The target is a YdhR family protein from Cyanophyceae, and the chain modelled here may be only one domain of it. The binder is a nanobody of 122 residues. Every structure and outcome below was computed by a prediction model, and none has been tested in the laboratory.

The target sequence: MIAVLVQFKLPASMTREHVKELFADIAFMFFDIPGLIRKYFLLAEDTDTVGGVYLWRSRQDAERYYTENFRLSIREQFGSEPFIIYFESPVVVDNMTGEAIAIS

The site lies mostly on helices. One part is rich in nonpolar and aromatic side chains: I26, F28, M29, F30 and F31, with Y65 and F70 nearby. Another combines M14, H18 and L22 with the acidic residues E21 and D25. Loop residues such as P11, S13 and D32 border the site, as do the helix residues S73, Q77 and F78.

The starting nanobody: QVQLVESGGGLVQAGGSLRLSCAASGRTPDIIIMGWFRQAPGKERDIVAAISRFIDNTYYADSVKGRFTISRDNAKNTVYLQMNSLKPEDTAVYYCNAREFIIREGLRYSSWGQGTQVTVSS

The two are predicted to dock like this:
Amino acid sequence: MIAVLVQFKLPASMTREHVKELFADIAFMFFDIPGLIRKYFLLAEDTDTVGGVYLWRSRQDAERYYTENFRLSIREQFGSEPFIIYFESPVVVDNMTGEAIAIS
Amino acid sequence: QVQLVESGGGLVQAGGSLRLSCAASGRTPDIIIMGWFRQAPGKERDIVAAISRFIDNTYYADSVKGRFTISRDNAKNTVYLQMNSLKPEDTAVYYCNAREFIIREGLRYSSWGQGTQVTVSS
């Protein structure tokens, strides 16, 4: 599995409450994305950093998603460049399901 | 501030096809999602399909997966709903929806068209 961290800056005109409302409004668009296992929408607690953590089945699925169009959309909507970093996720522990998933 | 005009509705027999269009005008650069909803008599307005500006991503309600296709023409600020294999239960008024986010002001708007009737006879 691949974990991806996306971070970018919130413009000064946008409040945390407006961002929470936006995230709630768009969350349904993340149902049934091919290869996406889980996504957290994130707000930093004490900075203007926002973003998400994504868990993908494969690197190929993640790379199809984080394109130049994705980066352009963040720049146009939020006025900042996203920071995107890939992590290999060899083990996932999920206590809600009671599963531990290891990739051999 | 965005105006939406739907077209392409009508009467069709079961198994037939229709293509709906929704043209957006006004302050279209702030649109983040466009989509289609439908409302049958006595029911709530339900989502049918949506397409995101941010990513090449679409959403379909389970009841229309495999039969309906949403697409977008960015040059015309228009979204389309290709409806194939239509069933009598698809009969409804279909509404175009646009969701806007004005980042500098933190304002959100949801704009609706006036609707187009789709009637599927058995």

Residues are numbered sequentially along each chain, not by an antibody scheme. In the starting model, the binder's I33 (CDR1) and A50 and Y59 (CDR2) lay against the target's F28 and M29, joined by I47 from the framework. F54 and I55 (CDR2) reached S73, Q77, Y65 and F70. In CDR3, F101 sat on M14, H18 and L22, while R99 and R108 formed salt bridges with the acidic residues. Framework K65 paired with D32. Substitutions were then tried in turn on the parent sequence, which was replaced only when a variant ranked higher.

The first variant carried F54R/F101M, one substitution in CDR2 and one in CDR3. It was predicted to impair binding, and the starting design remained the parent. F54 had rested on S73 and Q77, and F101 on M14, H18 and L22. The variant's placement was too uncertain for its new contacts to be read. Both substitutions removed an aromatic ring, which may have weakened the packing, but their effects cannot be separated.

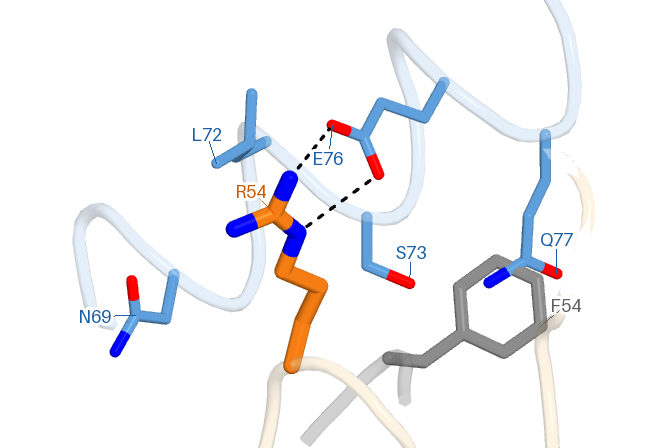
Close-up of F54R, with the old side chain in gray, the new one in orange and the target's N69, L72, S73, E76 and Q77 in blue. Throughout, dashed lines are the polar contacts of just the one model drawn; the text counts only contacts that most of the models share.

Next came I55L/F101W, at the CDR2 and CDR3 tips. The modelled interaction got stronger, and this variant became the new parent. L55 lay against the target's F30 and F70, where I55 had touched Y65 and F70. W101 kept F101's contacts with M14, H18 and L22, and added packing on E21 and a hydrogen bond to D25. Tryptophan is larger than phenylalanine and can hydrogen bond, which probably helped, though the pair was not tested apart.

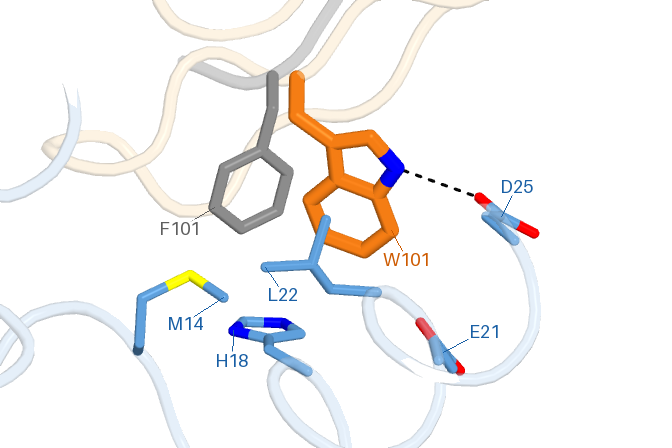
Close-up of F101W beside the target's M14, H18, E21, L22 and D25.

D30E altered a CDR1 residue whose backbone hydrogen bonded to the target's Q77. The variant ranked level with the parent, which was kept. The backbone bond disappeared and E30 made no lasting contact of its own, while CDR3 contacts shifted slightly, some gained and some lost. Aspartate and glutamate carry the same charge, so a small effect is unsurprising.

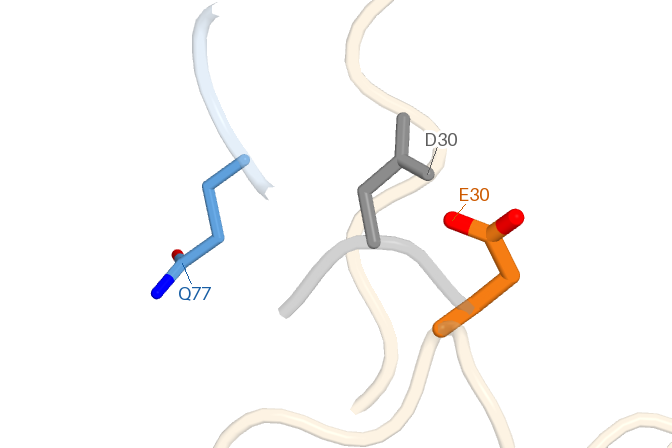
Close-up of D30E, with the target's Q77 drawn.

P29L changed the neighboring CDR1 residue. It was predicted to be harmless, bringing no gain, so the parent sequence stood. P29 had only grazed the target's Q77, and L29 held no steady contact. A position this far out on the rim probably has little to lose.

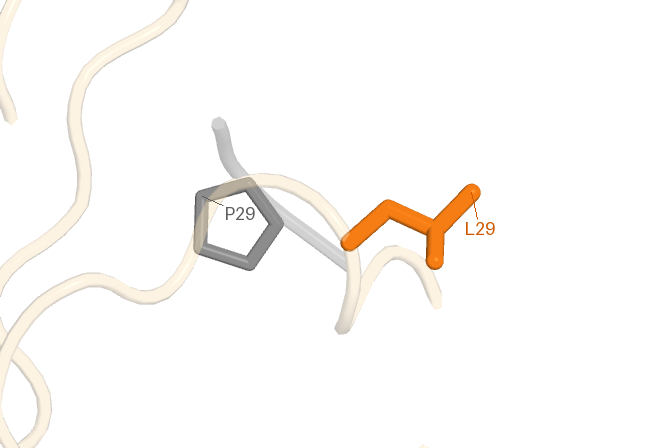
Close-up of P29L; no target residue is close enough to be drawn.

R53K, in CDR2, swapped one positively charged side chain for another. The modelled interface was essentially unchanged and the parent was retained. Neither R53 nor K53 had a steady contact with the target, which fits the neutral result.

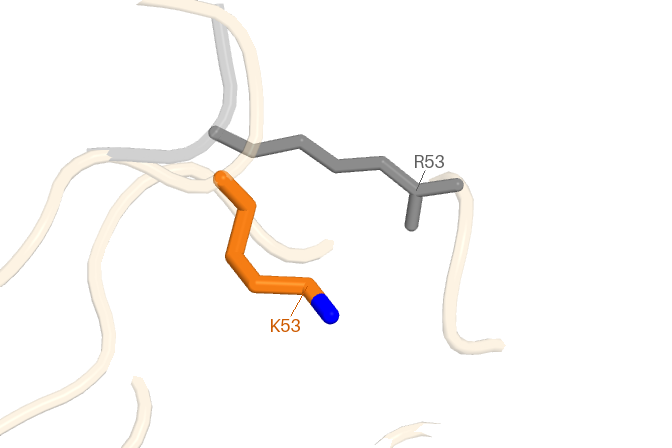
Close-up of R53K; no target residue is close enough to be drawn.

I33D/D56E paired a CDR1 substitution with one in CDR2. The modelled interface deteriorated, and the parent did not change. I33 had packed on the target's I26, F28 and M29; D33 held none of them. E56 merely brushed N69, where D56 had touched nothing steadily. W101 also lost its hydrogen bond to D25. A negative charge is poorly suited to a nonpolar patch, so I33D is the likelier cause, although D56E was never tested alone.

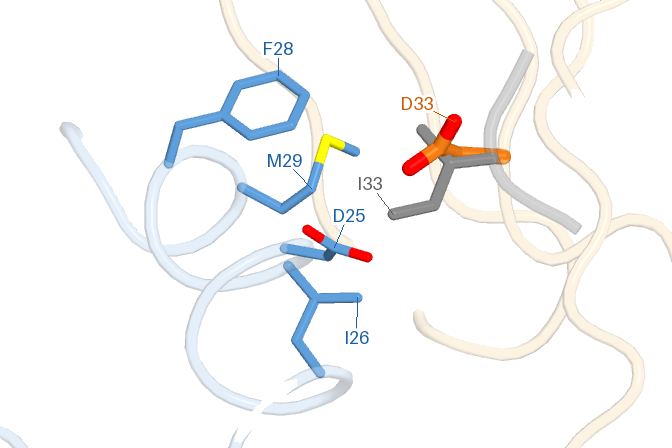
Close-up of I33D, with the target's D25, I26, F28 and M29.

The following variant combined N57F in CDR2 with I103T in CDR3. It ranked much lower, leaving the parent in place. N57 had packed on M29 and hydrogen bonded both to that residue's backbone and to Y65. I103 had packed on P11, M14 and F78, with a backbone hydrogen bond to S13. No reliable placement emerged for the variant. Phenylalanine cannot replace asparagine's side-chain hydrogen bonds, and threonine is less greasy than isoleucine; either change could have contributed.

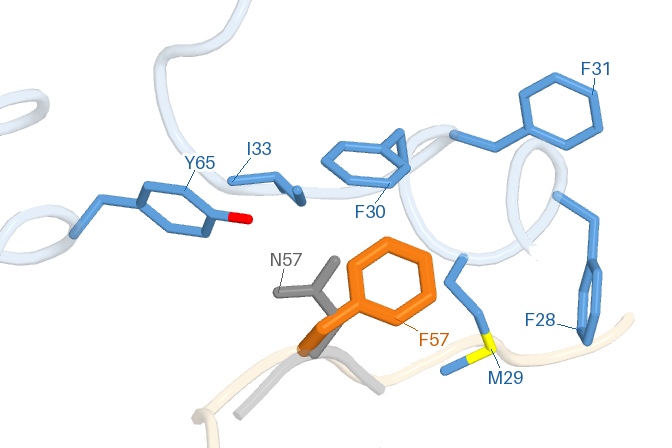
Close-up of N57F, the variant laid onto the earlier design's pose, near the target's F28, M29, F30, F31, I33 and Y65.

L55D/S110E introduced two acidic residues, one in CDR2 and one in CDR3. The prediction hardly moved, and the parent was kept. D55 gave up L55's packing on F30 and F70, and S110 had no steady contact before or after substitution. F54 and N57 lost contacts too, but R99, R108 and I103 gained some in CDR3. Those gains may have offset the losses.

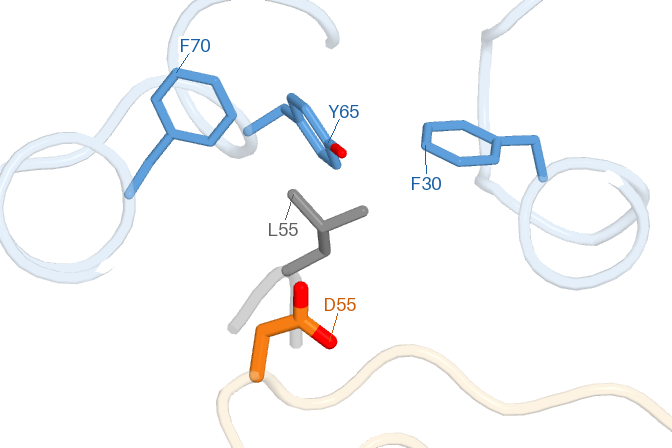
Close-up of L55D, with the target's F30, Y65 and F70.

G106E put a large charged side chain where CDR3 had a glycine. The variant was predicted to bind less well, so the parent stayed. G106 had only skimmed S13, M14 and H18. E106 gained hydrogen bonds to H18 and to the backbone of M14 and T15, yet W101 lost its bond to D25 and N57 its bond to the backbone of M29. The added bulk may have disturbed these neighbors, at a cost exceeding the new contacts.

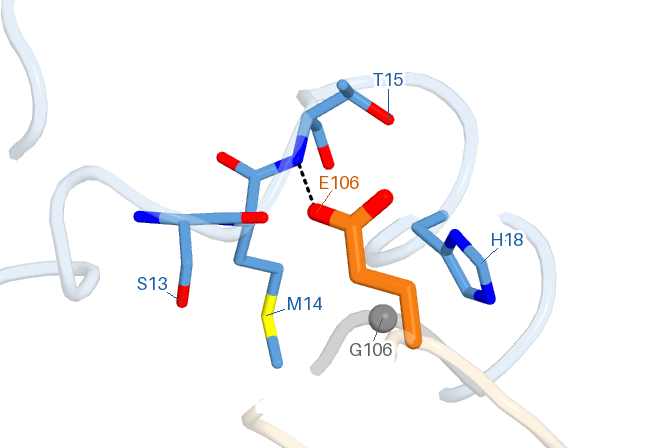
Close-up of G106E beside the target's S13, M14, T15 and H18.

D56S/Y59R made two changes in CDR2. The modelled interaction got weaker, and the parent remained. Residue 56 touched nothing steadily in either form. Y59 had packed on F28, M29 and F31; R59 kept F28 and F31 and hydrogen bonded to the backbone of F28, but lost M29. Replacing an aromatic ring with a charged chain probably suits this greasy patch less well, though the two substitutions were not separated.

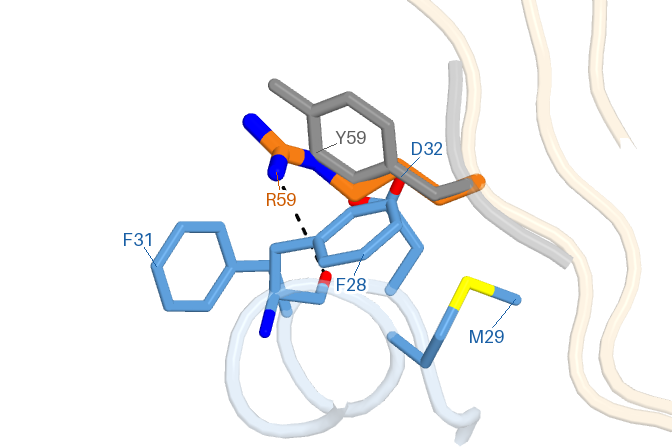
Close-up of Y59R, with the target's F28, M29, F31 and D32.

A50L/W101N enlarged a small CDR2 residue and shrank a large CDR3 one. This was predicted to be very harmful, and the parent was unchanged. A50 had fitted against F28 and M29, while W101 had covered M14, H18, E21 and L22 and hydrogen bonded to D25. The model found no dependable placement for the variant. Asparagine lacks tryptophan's broad aromatic surface, a plausible part of the loss, but A50L may have contributed as well.

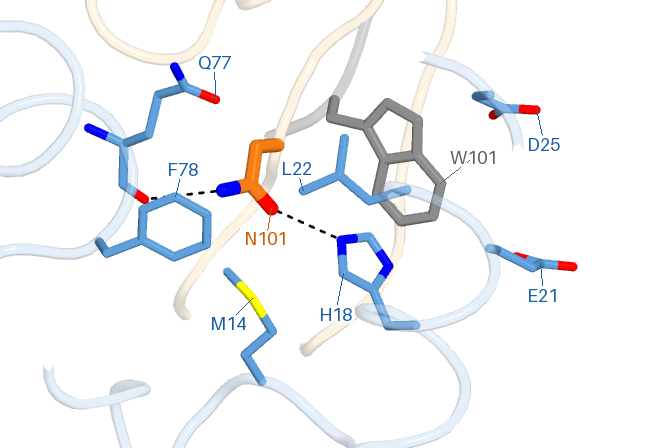
Close-up of W101N, with the target's M14, H18, E21, L22, D25, Q77 and F78.

R99L/I102V changed two CDR3 residues. The modelled interface improved, and this variant became the parent. The direct contacts were slight: R99 had grazed D25, L99 grazed I26, and residue 102 touched nothing steadily. The whole binder shifted, however. F54 reached L72 and E76 but lost its backbone hydrogen bond to S73, and I33 moved off F28. These mixed changes do not clearly explain the gain, nor show which substitution mattered.

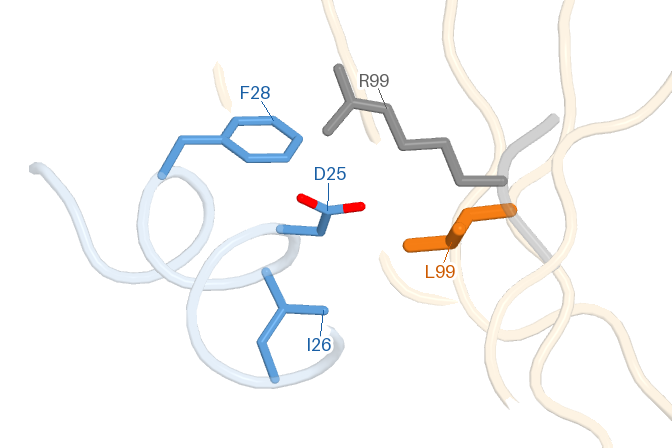
Close-up of R99L, with the target's D25, I26 and F28.

F54I/N57H altered two CDR2 residues that faced the target. The variant ranked far below the parent, which was retained. F54 had packed on L72, S73 and E76; N57 had packed on M29 and I33 and hydrogen bonded to the backbone of M29. The variant's position could not be trusted. Isoleucine is nonpolar but lacks phenylalanine's ring, which may matter here, although N57H could equally be responsible.

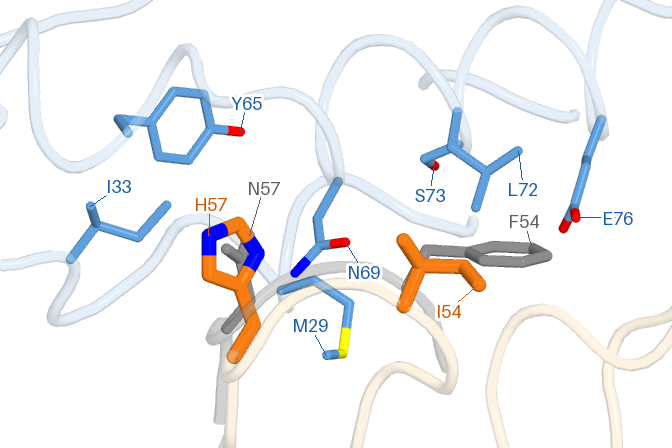
Close-up of F54I and N57H, with the target's M29, I33, Y65, N69, L72, S73 and E76.

L55D was then tried alone, in the newer parent. It was predicted to impair binding severely, and the parent stood. L55 had been packing on F70 and S73, and the model gave no secure placement once aspartate replaced it. A charged group is a poor partner for F70. Yet the same substitution, paired with S110E in the earlier parent, had been neutral, so its cost appears to depend on the surrounding sequence and pose.

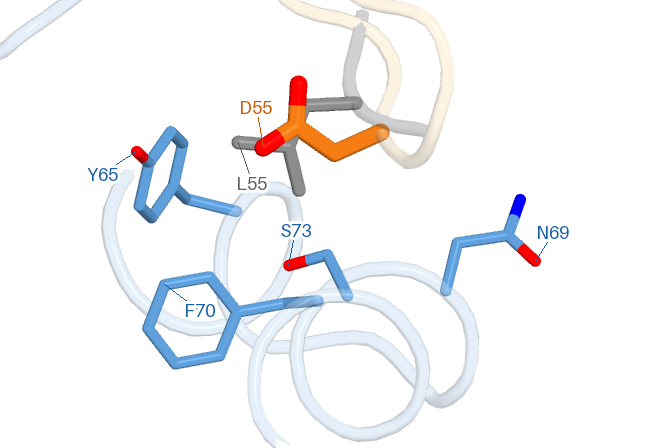
Close-up of L55D, with the target's Y65, N69, F70 and S73.

R104L/Y109Q changed two more CDR3 residues. The modelled interaction got much weaker, and the parent was kept. R104 had lightly touched S13 and H18, while Y109 had hydrogen bonded to D25. The variant settled into no clear pose. Glutamine can also hydrogen bond but is smaller and not aromatic, so it may not have replaced Y109 well; the share due to R104L is unknown.

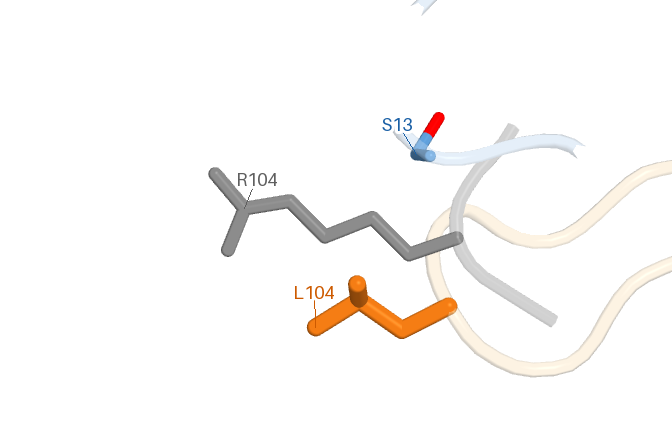
Close-up of R104L, with the target's S13.

L107E placed an acidic residue in CDR3. It was predicted to improve binding and became the new parent. L107 had packed on E21, L22 and D25, whereas E107 held no steady contact. Two of those three partners are acidic and a poor match for leucine, so giving them up may have cost little. Elsewhere F54 regained its backbone hydrogen bond to S73 and its packing on Q77, and I33 returned to F28, although the contacts do not prove that these caused the gain.

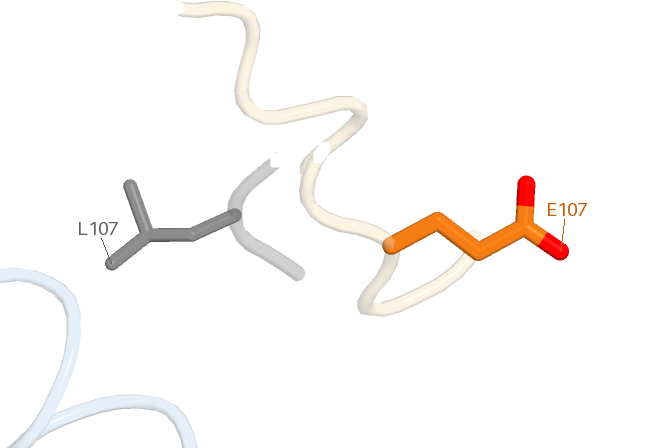
Close-up of L107E, the old binder laid onto the new pose; no target residue is close enough to be drawn.

Y59N/L99F joined a CDR2 substitution to one in CDR3. The variant was predicted to be far worse, and the parent did not change. N59 still packed on F28 and hydrogen bonded to its backbone, but lost Y59's contact with F31. F99 packed on D25, as L99 had. W101 lost its hydrogen bond to D25, and I103 and G106 lost backbone bonds to S13 and H18. Losing the ring at 59 may have hurt, but the pairing leaves this open.

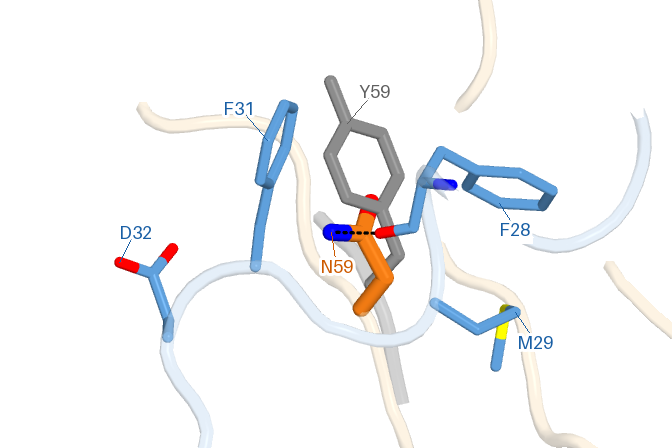
Close-up of Y59N, with the target's F28, M29, F31 and D32.

R104N/G106M also targeted CDR3. The modelled interface deteriorated sharply, so the parent was carried no further than it already stood. The backbones of R104 and G106 had hydrogen bonded to S13 and H18. N104 only skimmed S13, while M106 packed on M14 and H18. W101 then lost M14, and I103 lost P11 and its backbone bond to S13. As with G106E, new side-chain contacts at 106 came with losses nearby, possibly because of added bulk.

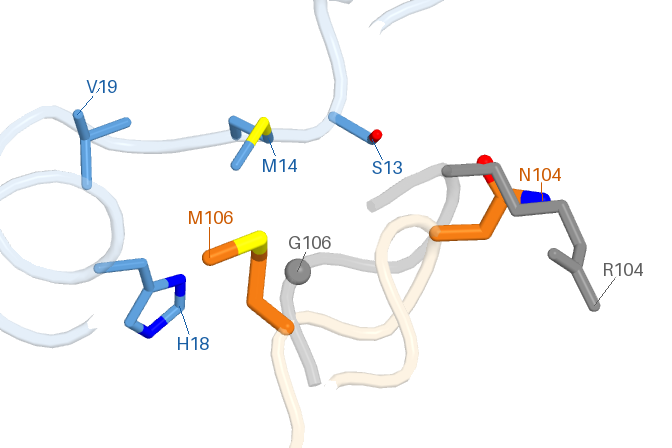
Close-up of R104N and G106M, with the target's S13, M14, H18 and V19.

The best design overall was therefore the L107E variant, which combines I55L, F101W, R99L, I102V and L107E. It ranked far above the starting nanobody, and its modelled interface is confident.

The final sequence: QVQLVESGGGLVQAGGSLRLSCAASGRTPDIIIMGWFRQAPGKERDIVAAISRFLDNTYYADSVKGRFTISRDNAKNTVYLQMNSLKPEDTAVYYCNALEWVIREGERYSSWGQGTQVTVSS

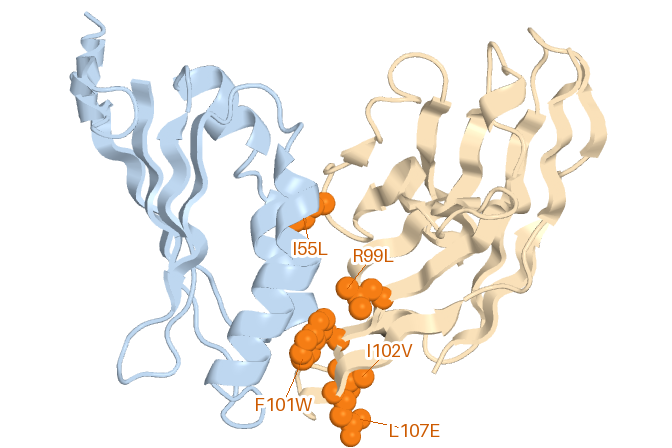
The whole final complex, with the target pale blue, the binder pale orange and the side chains that differ from the start shown as orange spheres.

For this target, the predictions favor a binder that meets the F28 and M29 patch with nonpolar and aromatic side chains: isoleucine at 33, a small alanine at 50 and tyrosine at 59. Each alternative tried there ranked lower, though always alongside a second substitution. I47 also packs on F28 but was never varied. N57 is best left as asparagine, and F54 as phenylalanine near S73 and Q77, with the same reservation about paired changes. At 55, leucine is the safer choice near F70, since aspartate ranged from neutral to very harmful.

Around M14, H18, L22 and D25, the predictions favor a large aromatic residue at 101, with tryptophan present in every improved design. They also favor glycine at 106, where both larger residues did worse, one of them tested alone. I103, R104 and Y109 are best kept, though none was tested singly. Positive charge has a role opposite the target's acids, in the modelled salt bridges from R108 to E21 and D25 and from K65 to D32, neither of them tested by substitution. It is not needed everywhere, since R99L was part of an improvement. Glutamate at 107 was favored on its own, for reasons the contacts leave unclear. Positions 29, 30 and 53 tolerated the single conservative or rim changes tried. The main things to avoid are charge against the nonpolar patch, lost aromatic surface at 54, 59 and 101, and added bulk at 106.